# Shaping a minibinder against SdhE

The surface this binder covers on SdhE, an FAD assembly factor from Alphaproteobacteria, is mostly helical. Its methionines offer flexible, nonpolar side chains, and around them lie lysines, arginines and acidic residues. The binder is a 65-residue protein of three helices, with the first and third facing the target.

Target sequence: MSETPEHRLKRLSMRSMRRGIKEMDIILMRYSEAKLAQMDAAQLDAYEALLEENDQDLYQWVSGQRPAPDALRGLIDDIATTACNR

Starting binder: SNEEDVRRALRKLSKFIEWGADIDSPELLRRAERLYRRIERDGSPAFKEIDELFDLFLRELAAAQ

This is the structural model for those sequences.
Amino acid sequence: MSETPEHRLKRLSMRSMRRGIKEMDIILMRYSEAKLAQMDAAQLDAYEALLEENDQDLYQWVSGQRPAPDALRGLIDDIATTACNR
Amino acid sequence: SNEEDVRRALRKLSKFIEWGADIDSPELLRRAERLYRRIERDGSPAFKEIDELFDLFLRELAAAQ
Repeated sequence: MSETPEHRLKRLSMRSMRRGIKEMDIILMRYSEAKLAQMDAAQLDAYEALLEENDQDLYQWVSGQRPAPDALRGLIDDIATTACNR
Repeated sequence: SNEEDVRRALRKLSKFIEWGADIDSPELLRRAERLYRRIERDGSPAFKEIDELFDLFLRELAAAQ
């Protein structure tokens, strides 16, 4: 049985709020609250792929400590702008 | 600070309760509501228990796919 769009948004929202480090918990909760409902299917696919990444890597990318991979750069920049005042 | 952690825990549970009301899982909703009241009363964020609730909910969503 395929996932409904409503279930997908709830699942991704819960995953945004269930992170391994406090900083990513805060950042992704803010970002998902601001942006998730506005995303189209391609944007949700990209966001879901981002959520599979390691939390330490995500934090280093969003905070600017390391450059994000090319495929994630646009999304990481949007997260930093939206949730980190960057 | 502990106050910021408590607010974050309660916000997570508020979101869970809001969305869980649309999904037929009354036991998980009752557990979330009790945990919310306990955190308010005790001032302990109880993140492990919140994570457990989220994990159970996510498993139910995956099984419904």

Each candidate is made from the incumbent, the best design so far, and compared with it. All structures and outcomes here are a model's predictions, not laboratory measurements.

## D51G

What happens when Asp51, on the binder's third helix, loses its side chain? Predicted binding is essentially unchanged. The aspartate lies against target Arg18, whereas glycine hydrogen-bonds to that arginine through its backbone, so one interaction may compensate for the other. The starting design remains the incumbent.

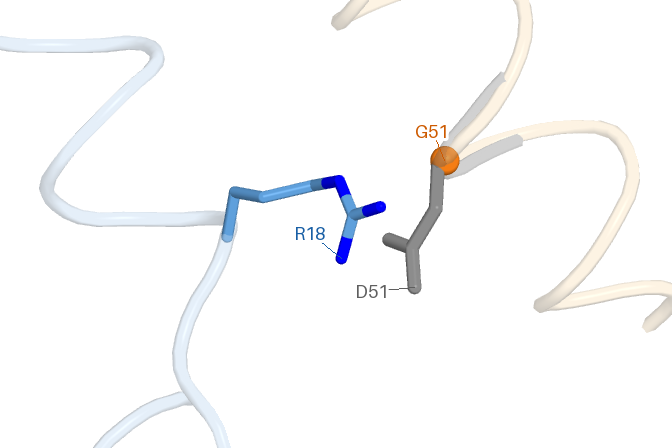
D51G beside target Arg18, with the old side chain in gray, the new residue in orange and the target's residues in blue. Only one of the repeated predictions is pictured each time, with dashes for its possible hydrogen bonds; the description keeps to bonds found in a majority of the models.

## K15Q/D22E

Can the first helix take a neutral glutamine at 15 and a longer acid at 22? The pair is computed to be unfavorable. In the incumbent, Lys15 rests on target Met17 and Asp22 forms a salt bridge with target Lys10. The candidate cannot be placed reliably on the target, and neither mutation can be blamed alone.

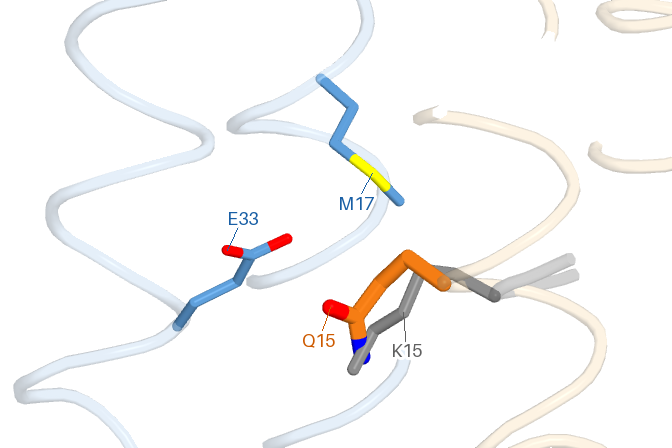
K15Q with target Met17 and Glu33.

## D5W/Q65Y

How does the binder fare with an aromatic residue near each end? It ranks lower. Binder Asp5 pairs with target Lys22, and the terminal Gln65 touches target Glu3, but the mutant has no dependable docked arrangement. Losing the charge pair is a plausible cause, although the tyrosine could also contribute.

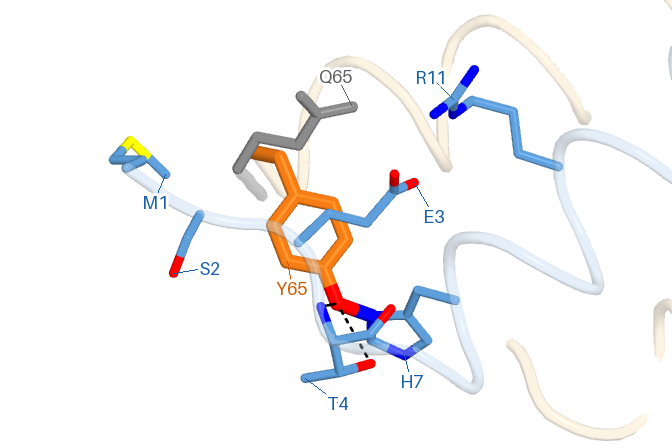
Q65Y near target Met1, Ser2, Glu3, Thr4, His7 and Arg11.

## A21S

Does adding a hydroxyl at position 21 of the first helix matter? The mutation is predicted to be tolerated, with no gain, so it is not kept. Neither alanine nor serine makes lasting contact with the target, which probably explains the indifference.

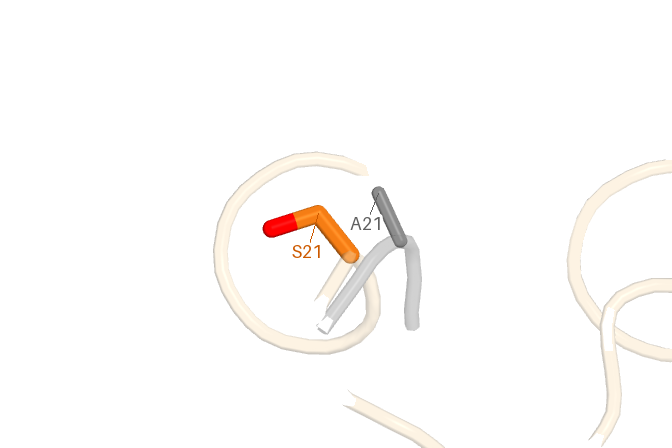
A21S, with no target residue close enough to draw.

## D5H

Could histidine stand in for Asp5, early in the first helix? Predicted binding is reduced. Aspartate makes a salt bridge with target Lys22, while with histidine the binder's placement becomes uncertain. A mostly neutral ring cannot replace a negative charge, which suggests that the charge is what counts here.

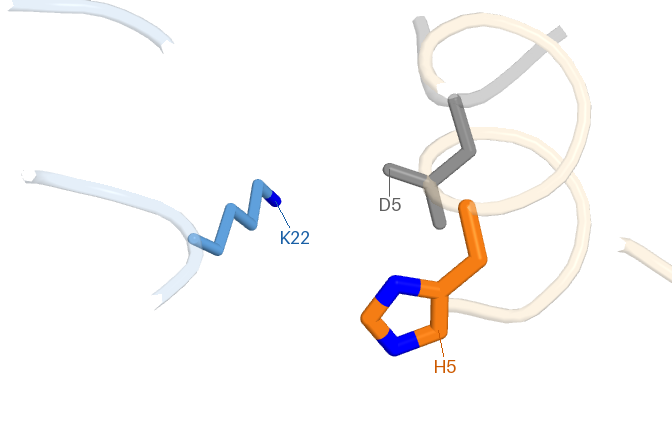
D5H next to target Lys22.

## D22Y

What about tyrosine in place of Asp22, late in the same helix? This is predicted to be damaging. Binder Asp22 sits near the like-charged target Glu6 but also packs and pairs with target Lys10, and the tyrosine variant finds no convincing fit. The attraction to lysine seems to outweigh any relief from repulsion.

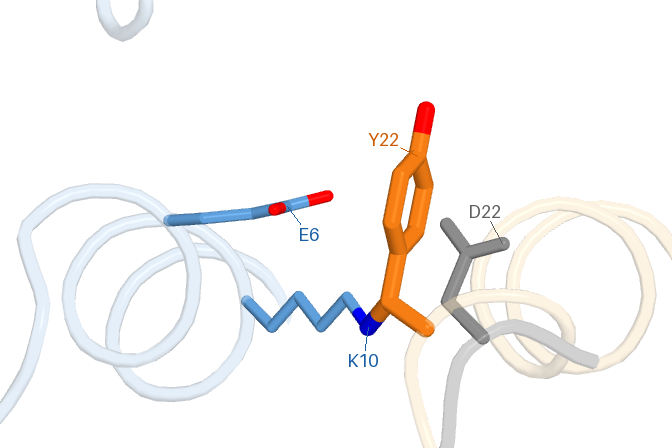
D22Y with target Glu6 and Lys10.

## S44K

Would a positive charge in the loop before the binder's third helix make a difference? The candidate ranks about level with the incumbent, which stays. Position 44 has no persistent partner on the target as either serine or lysine, so the new charge appears to have little to act on.

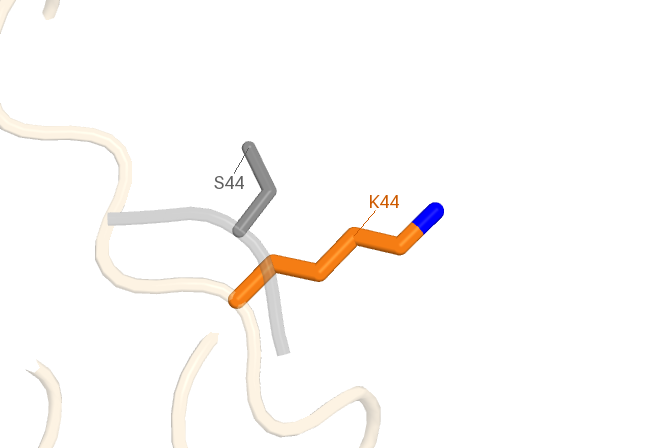
S44K, with no target residue within drawing range.

## R8I

Suppose Arg8, on the binder's first helix, becomes a nonpolar isoleucine: what follows? Predicted affinity falls. Arginine lies along target Lys22 and Ile26 and forms a salt bridge with target Asp25, whereas isoleucine retains only the Ile26 contact. The site seems to suit a long side chain that packs with its stem and pairs with its tip.

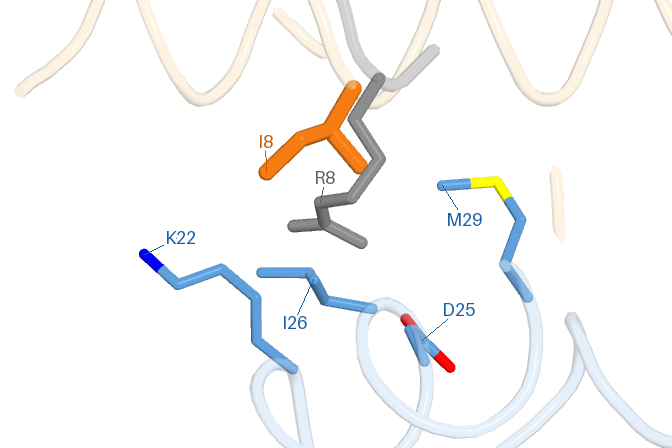
R8I among target Lys22, Asp25, Ile26 and Met29.

## K12R

Are lysine and arginine interchangeable at position 12 of the first helix? The swap is computed to be strongly unfavorable. Binder Lys12 hydrogen-bonds to the backbone of target Met17 while pairing with target Asp25, and arginine yields no trustworthy complex. Lysine's compact tip probably fits a geometry that the broad guanidinium group cannot, despite their equal charge.

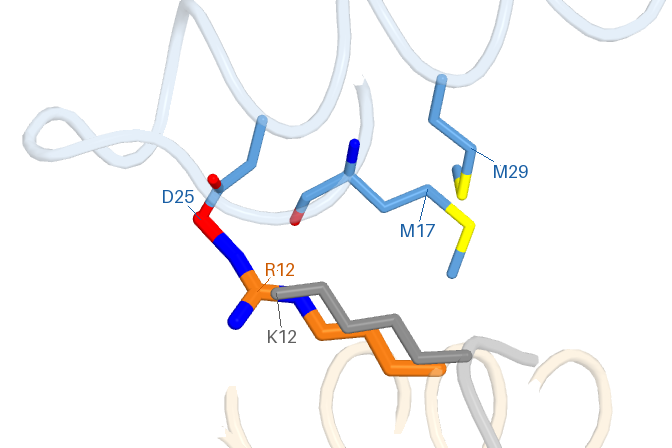
K12R with target Met17, Asp25 and Met29.

## E3R/K15V

What comes of reversing the charge at 3 and placing valine at 15, both on the first helix? Predicted binding is improved, and this candidate becomes the incumbent. Position 3 has no regular target contact before or after, and valine rests on target Met17 as lysine did.

Elsewhere, binder Trp19 trades target Ser13 for His7, while binder Leu58 and Leu61 lose target Arg11 and His7, respectively. These shifts do not clearly explain the gain or show which mutation provides it.

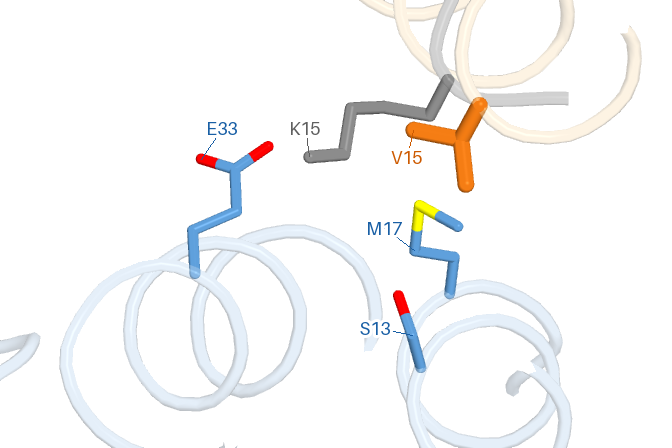
K15V with target Ser13, Met17 and Glu33.

## D22L/L58V

How does leucine at 22 combine with a smaller valine at 58 on the third helix? The candidate ranks far lower. In the incumbent, Asp22 pairs with target Lys10 and Leu58 leans on target Arg15, but the mutant's position on the target is unresolved. Losing the acid is a likely cost, given D22Y, and valine's shorter reach may add to it.

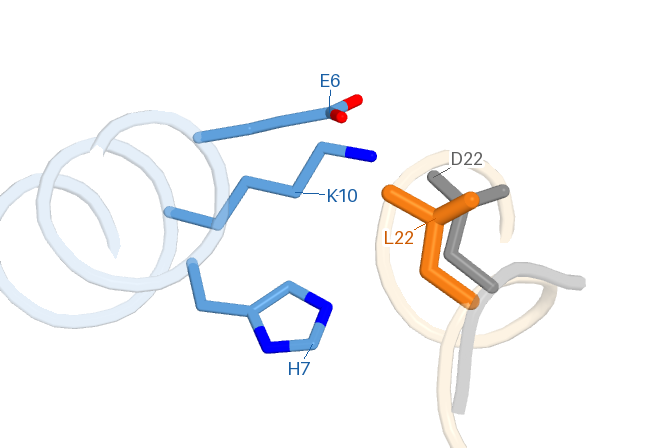
D22L, laid onto the earlier design's pose, with target Glu6, His7 and Lys10.

## R11K/D24G

What if the first helix's Arg11 becomes lysine and the loop's Asp24 becomes glycine? Predicted affinity holds roughly steady, and the incumbent stays. Lysine preserves both the packing against target Met29 and the salt bridge to target Glu33, so either base appears to serve. Position 24 stays out of the interface, and binder Trp19 loses target His7 at little apparent cost.

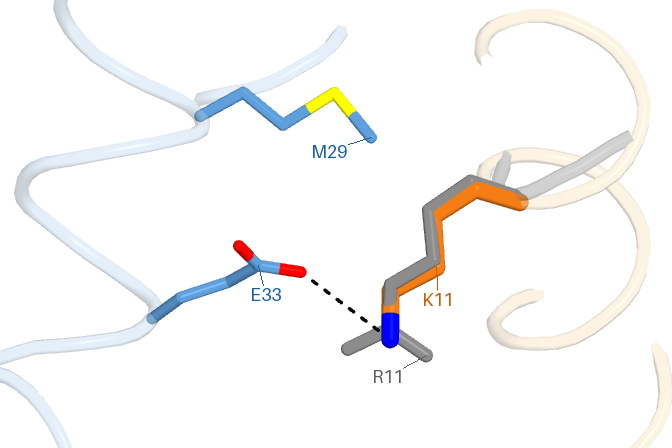
R11K with target Met29 and Glu33.

## F54E

Can glutamate replace Phe54 on the binder's third helix? The mutation is predicted to be damaging. Phenylalanine spans target Met14, Met17 and Arg18. Glutamate adds a salt bridge to Arg18 and still touches Met14, but gives up Met17, with some contacts shifting elsewhere. A charge pair apparently does not repay the loss of a nonpolar ring beside the methionines.

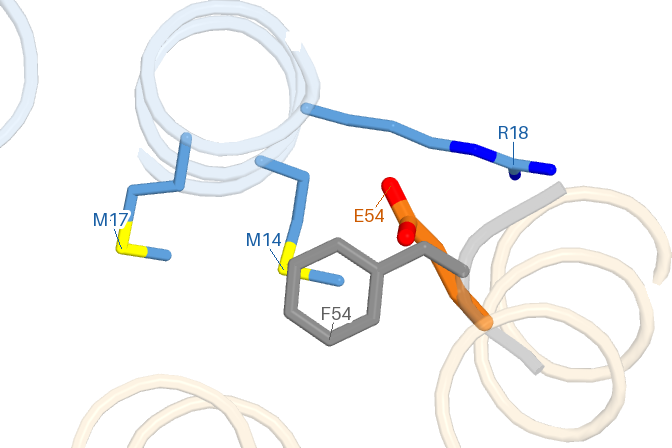
F54E against target Met14, Met17 and Arg18.

## D5H with E3R/K15V in place

Does histidine at 5 behave differently in the present incumbent? It again ranks lower. This time the histidine can be placed, and it only grazes target Lys22 where aspartate makes a salt bridge. That strengthens the inference that the position needs an acid.

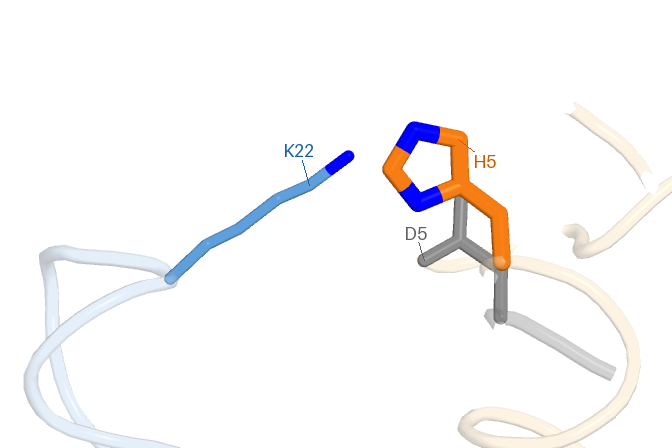
D5H alongside target Lys22.

## F47D/D51E

How does the third helix respond to a new acid at 47 and a longer one at 51? Predicted binding is reduced. Binder Phe47 has no stable target contact, and Asp47 merely brushes target Lys22. Glu51 still touches target Arg18 but lacks the salt bridge Asp51 makes in the incumbent, and binder Trp19 leaves target His7. The lost charge pair may matter, as may the removal of a ring that could support the binder's fold.

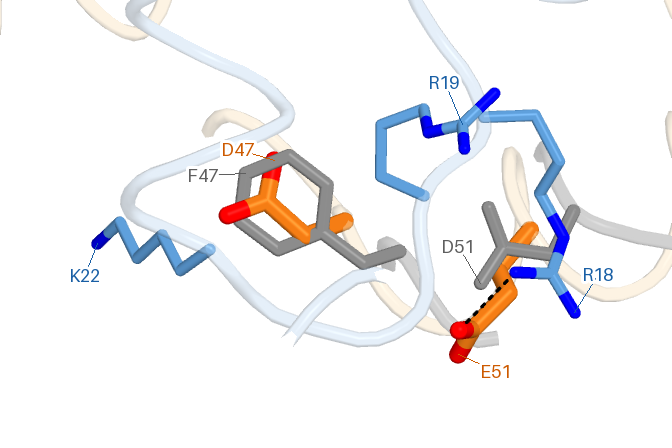
F47D/D51E with target Arg18, Arg19 and Lys22.

## F16L

What is the effect of trimming the first helix's Phe16 to leucine? The mutation is computed to be favorable and joins E3R/K15V in the incumbent. Phenylalanine touches target Met14, yet leucine makes no consistent target contact.

The benefit may be indirect, with a smaller residue letting the helices settle differently. Binder Trp19 moves from target His7 to Ser13, and binder Asp22 and Phe57 gain packing against target Lys10. Meanwhile, binder Asp51 and Leu58 lose packing against target Arg18 and Arg15, respectively.

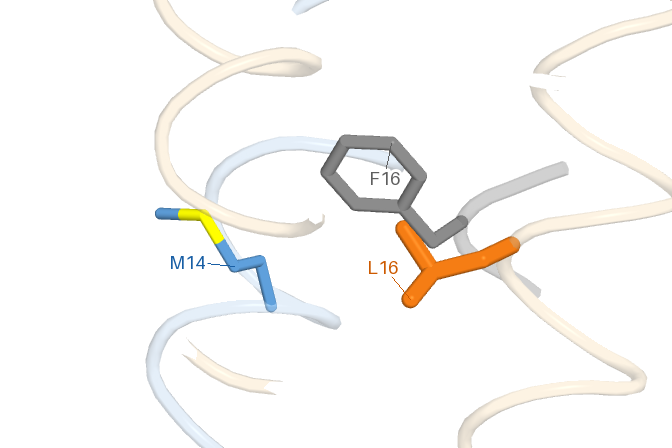
F16L near target Met14.

## V15K

And if binder position 15 returns to lysine? Predicted affinity rises sharply, making this the incumbent, with Arg3 and Leu16 retained. Both valine and lysine lie against target Met17, but binder Trp19 now reaches that methionine too. Lysine suits a helix better than branched valine and may give the tryptophan more room. The earlier gain from E3R/K15V may therefore have come from Arg3, or the preference at 15 may depend on the residue at 16.

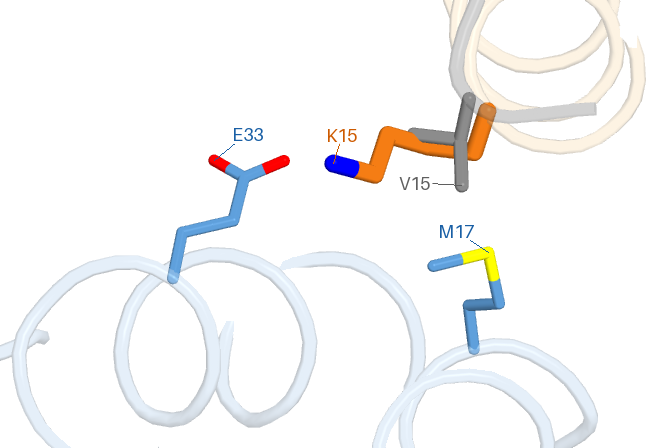
V15K with target Met17 and Glu33.

## F54Y

Is there room for a hydroxyl on binder Phe54? Tyrosine is computed to be unfavorable. It still meets target Met14, Met17 and Arg18, but the first helix's contacts shift. Among other changes, binder Arg11 and Lys12 cede target Met29 to binder Arg8, which also nears the like-charged target Lys22. Together with F54E, this suggests that polar groups fit poorly at 54.

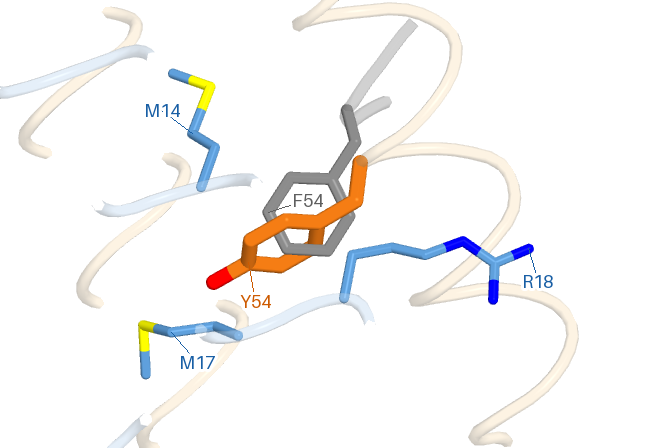
F54Y against target Met14, Met17 and Arg18.

## R37E/D42E

What do a charge reversal and a longer acid do on the binder's second helix? Predicted binding is greatly reduced, and the incumbent stands. Neither position steadily engages the target before or after, so direct contacts do not explain the drop. Among several distant shifts, binder Ile23 and Phe57 lose target Lys10. An effect on the binder's fold or overall charge is possible.

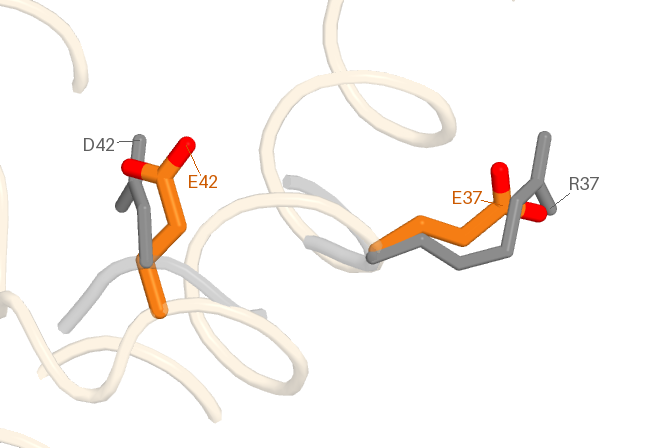
R37E/D42E, with no target residue near enough to show.

## The design with E3R/F16L

The best design overall is the one produced by V15K. It differs from the start only by E3R/F16L, ranks far higher, and has a confidently predicted interface.

Final binder: SNREDVRRALRKLSKLIEWGADIDSPELLRRAERLYRRIERDGSPAFKEIDELFDLFLRELAAAQ

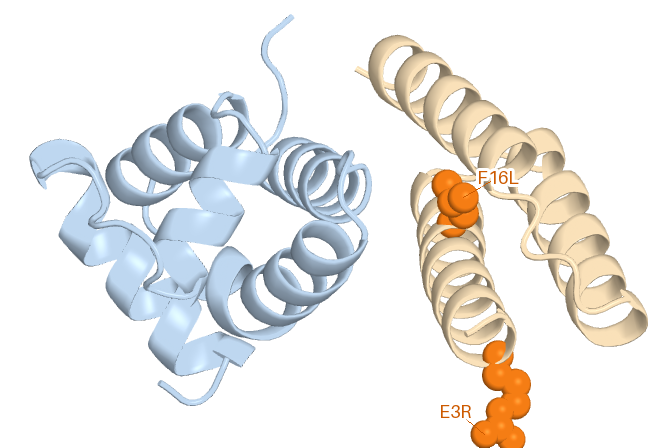
The whole final complex, with the target in pale blue, the binder in pale orange and the side chains that differ from the start as orange spheres.

The predictions favor a nonpolar cover over target Met14 and Met17, supplied by binder Trp19, Phe54, Phe57 and Leu58 together with the stem of Lys15. Phenylalanine is preferred at 54 over either polar replacement tried. At 16, leucine outranks phenylalanine despite making less direct contact, and with that leucine present, lysine is much preferred to valine at 15.

Around this center, the predictions favor well-placed complementary charges. Binder Glu4 and Asp5 meet target Lys22, binder Asp22 meets target Lys10, and binder Asp51 and Asp55 meet target Arg18. Binder Arg8 and Lys12 pair with target Asp25, while either arginine or lysine at binder position 11 can pair with target Glu33.

The computed results argue against removing the acids at binder positions 5 and 22, exchanging Arg8 for a short nonpolar residue, adding polarity at 54 and, especially, substituting arginine for Lys12. They also counsel care with charged residues on the second helix, where mutations can lower predicted binding without touching SdhE.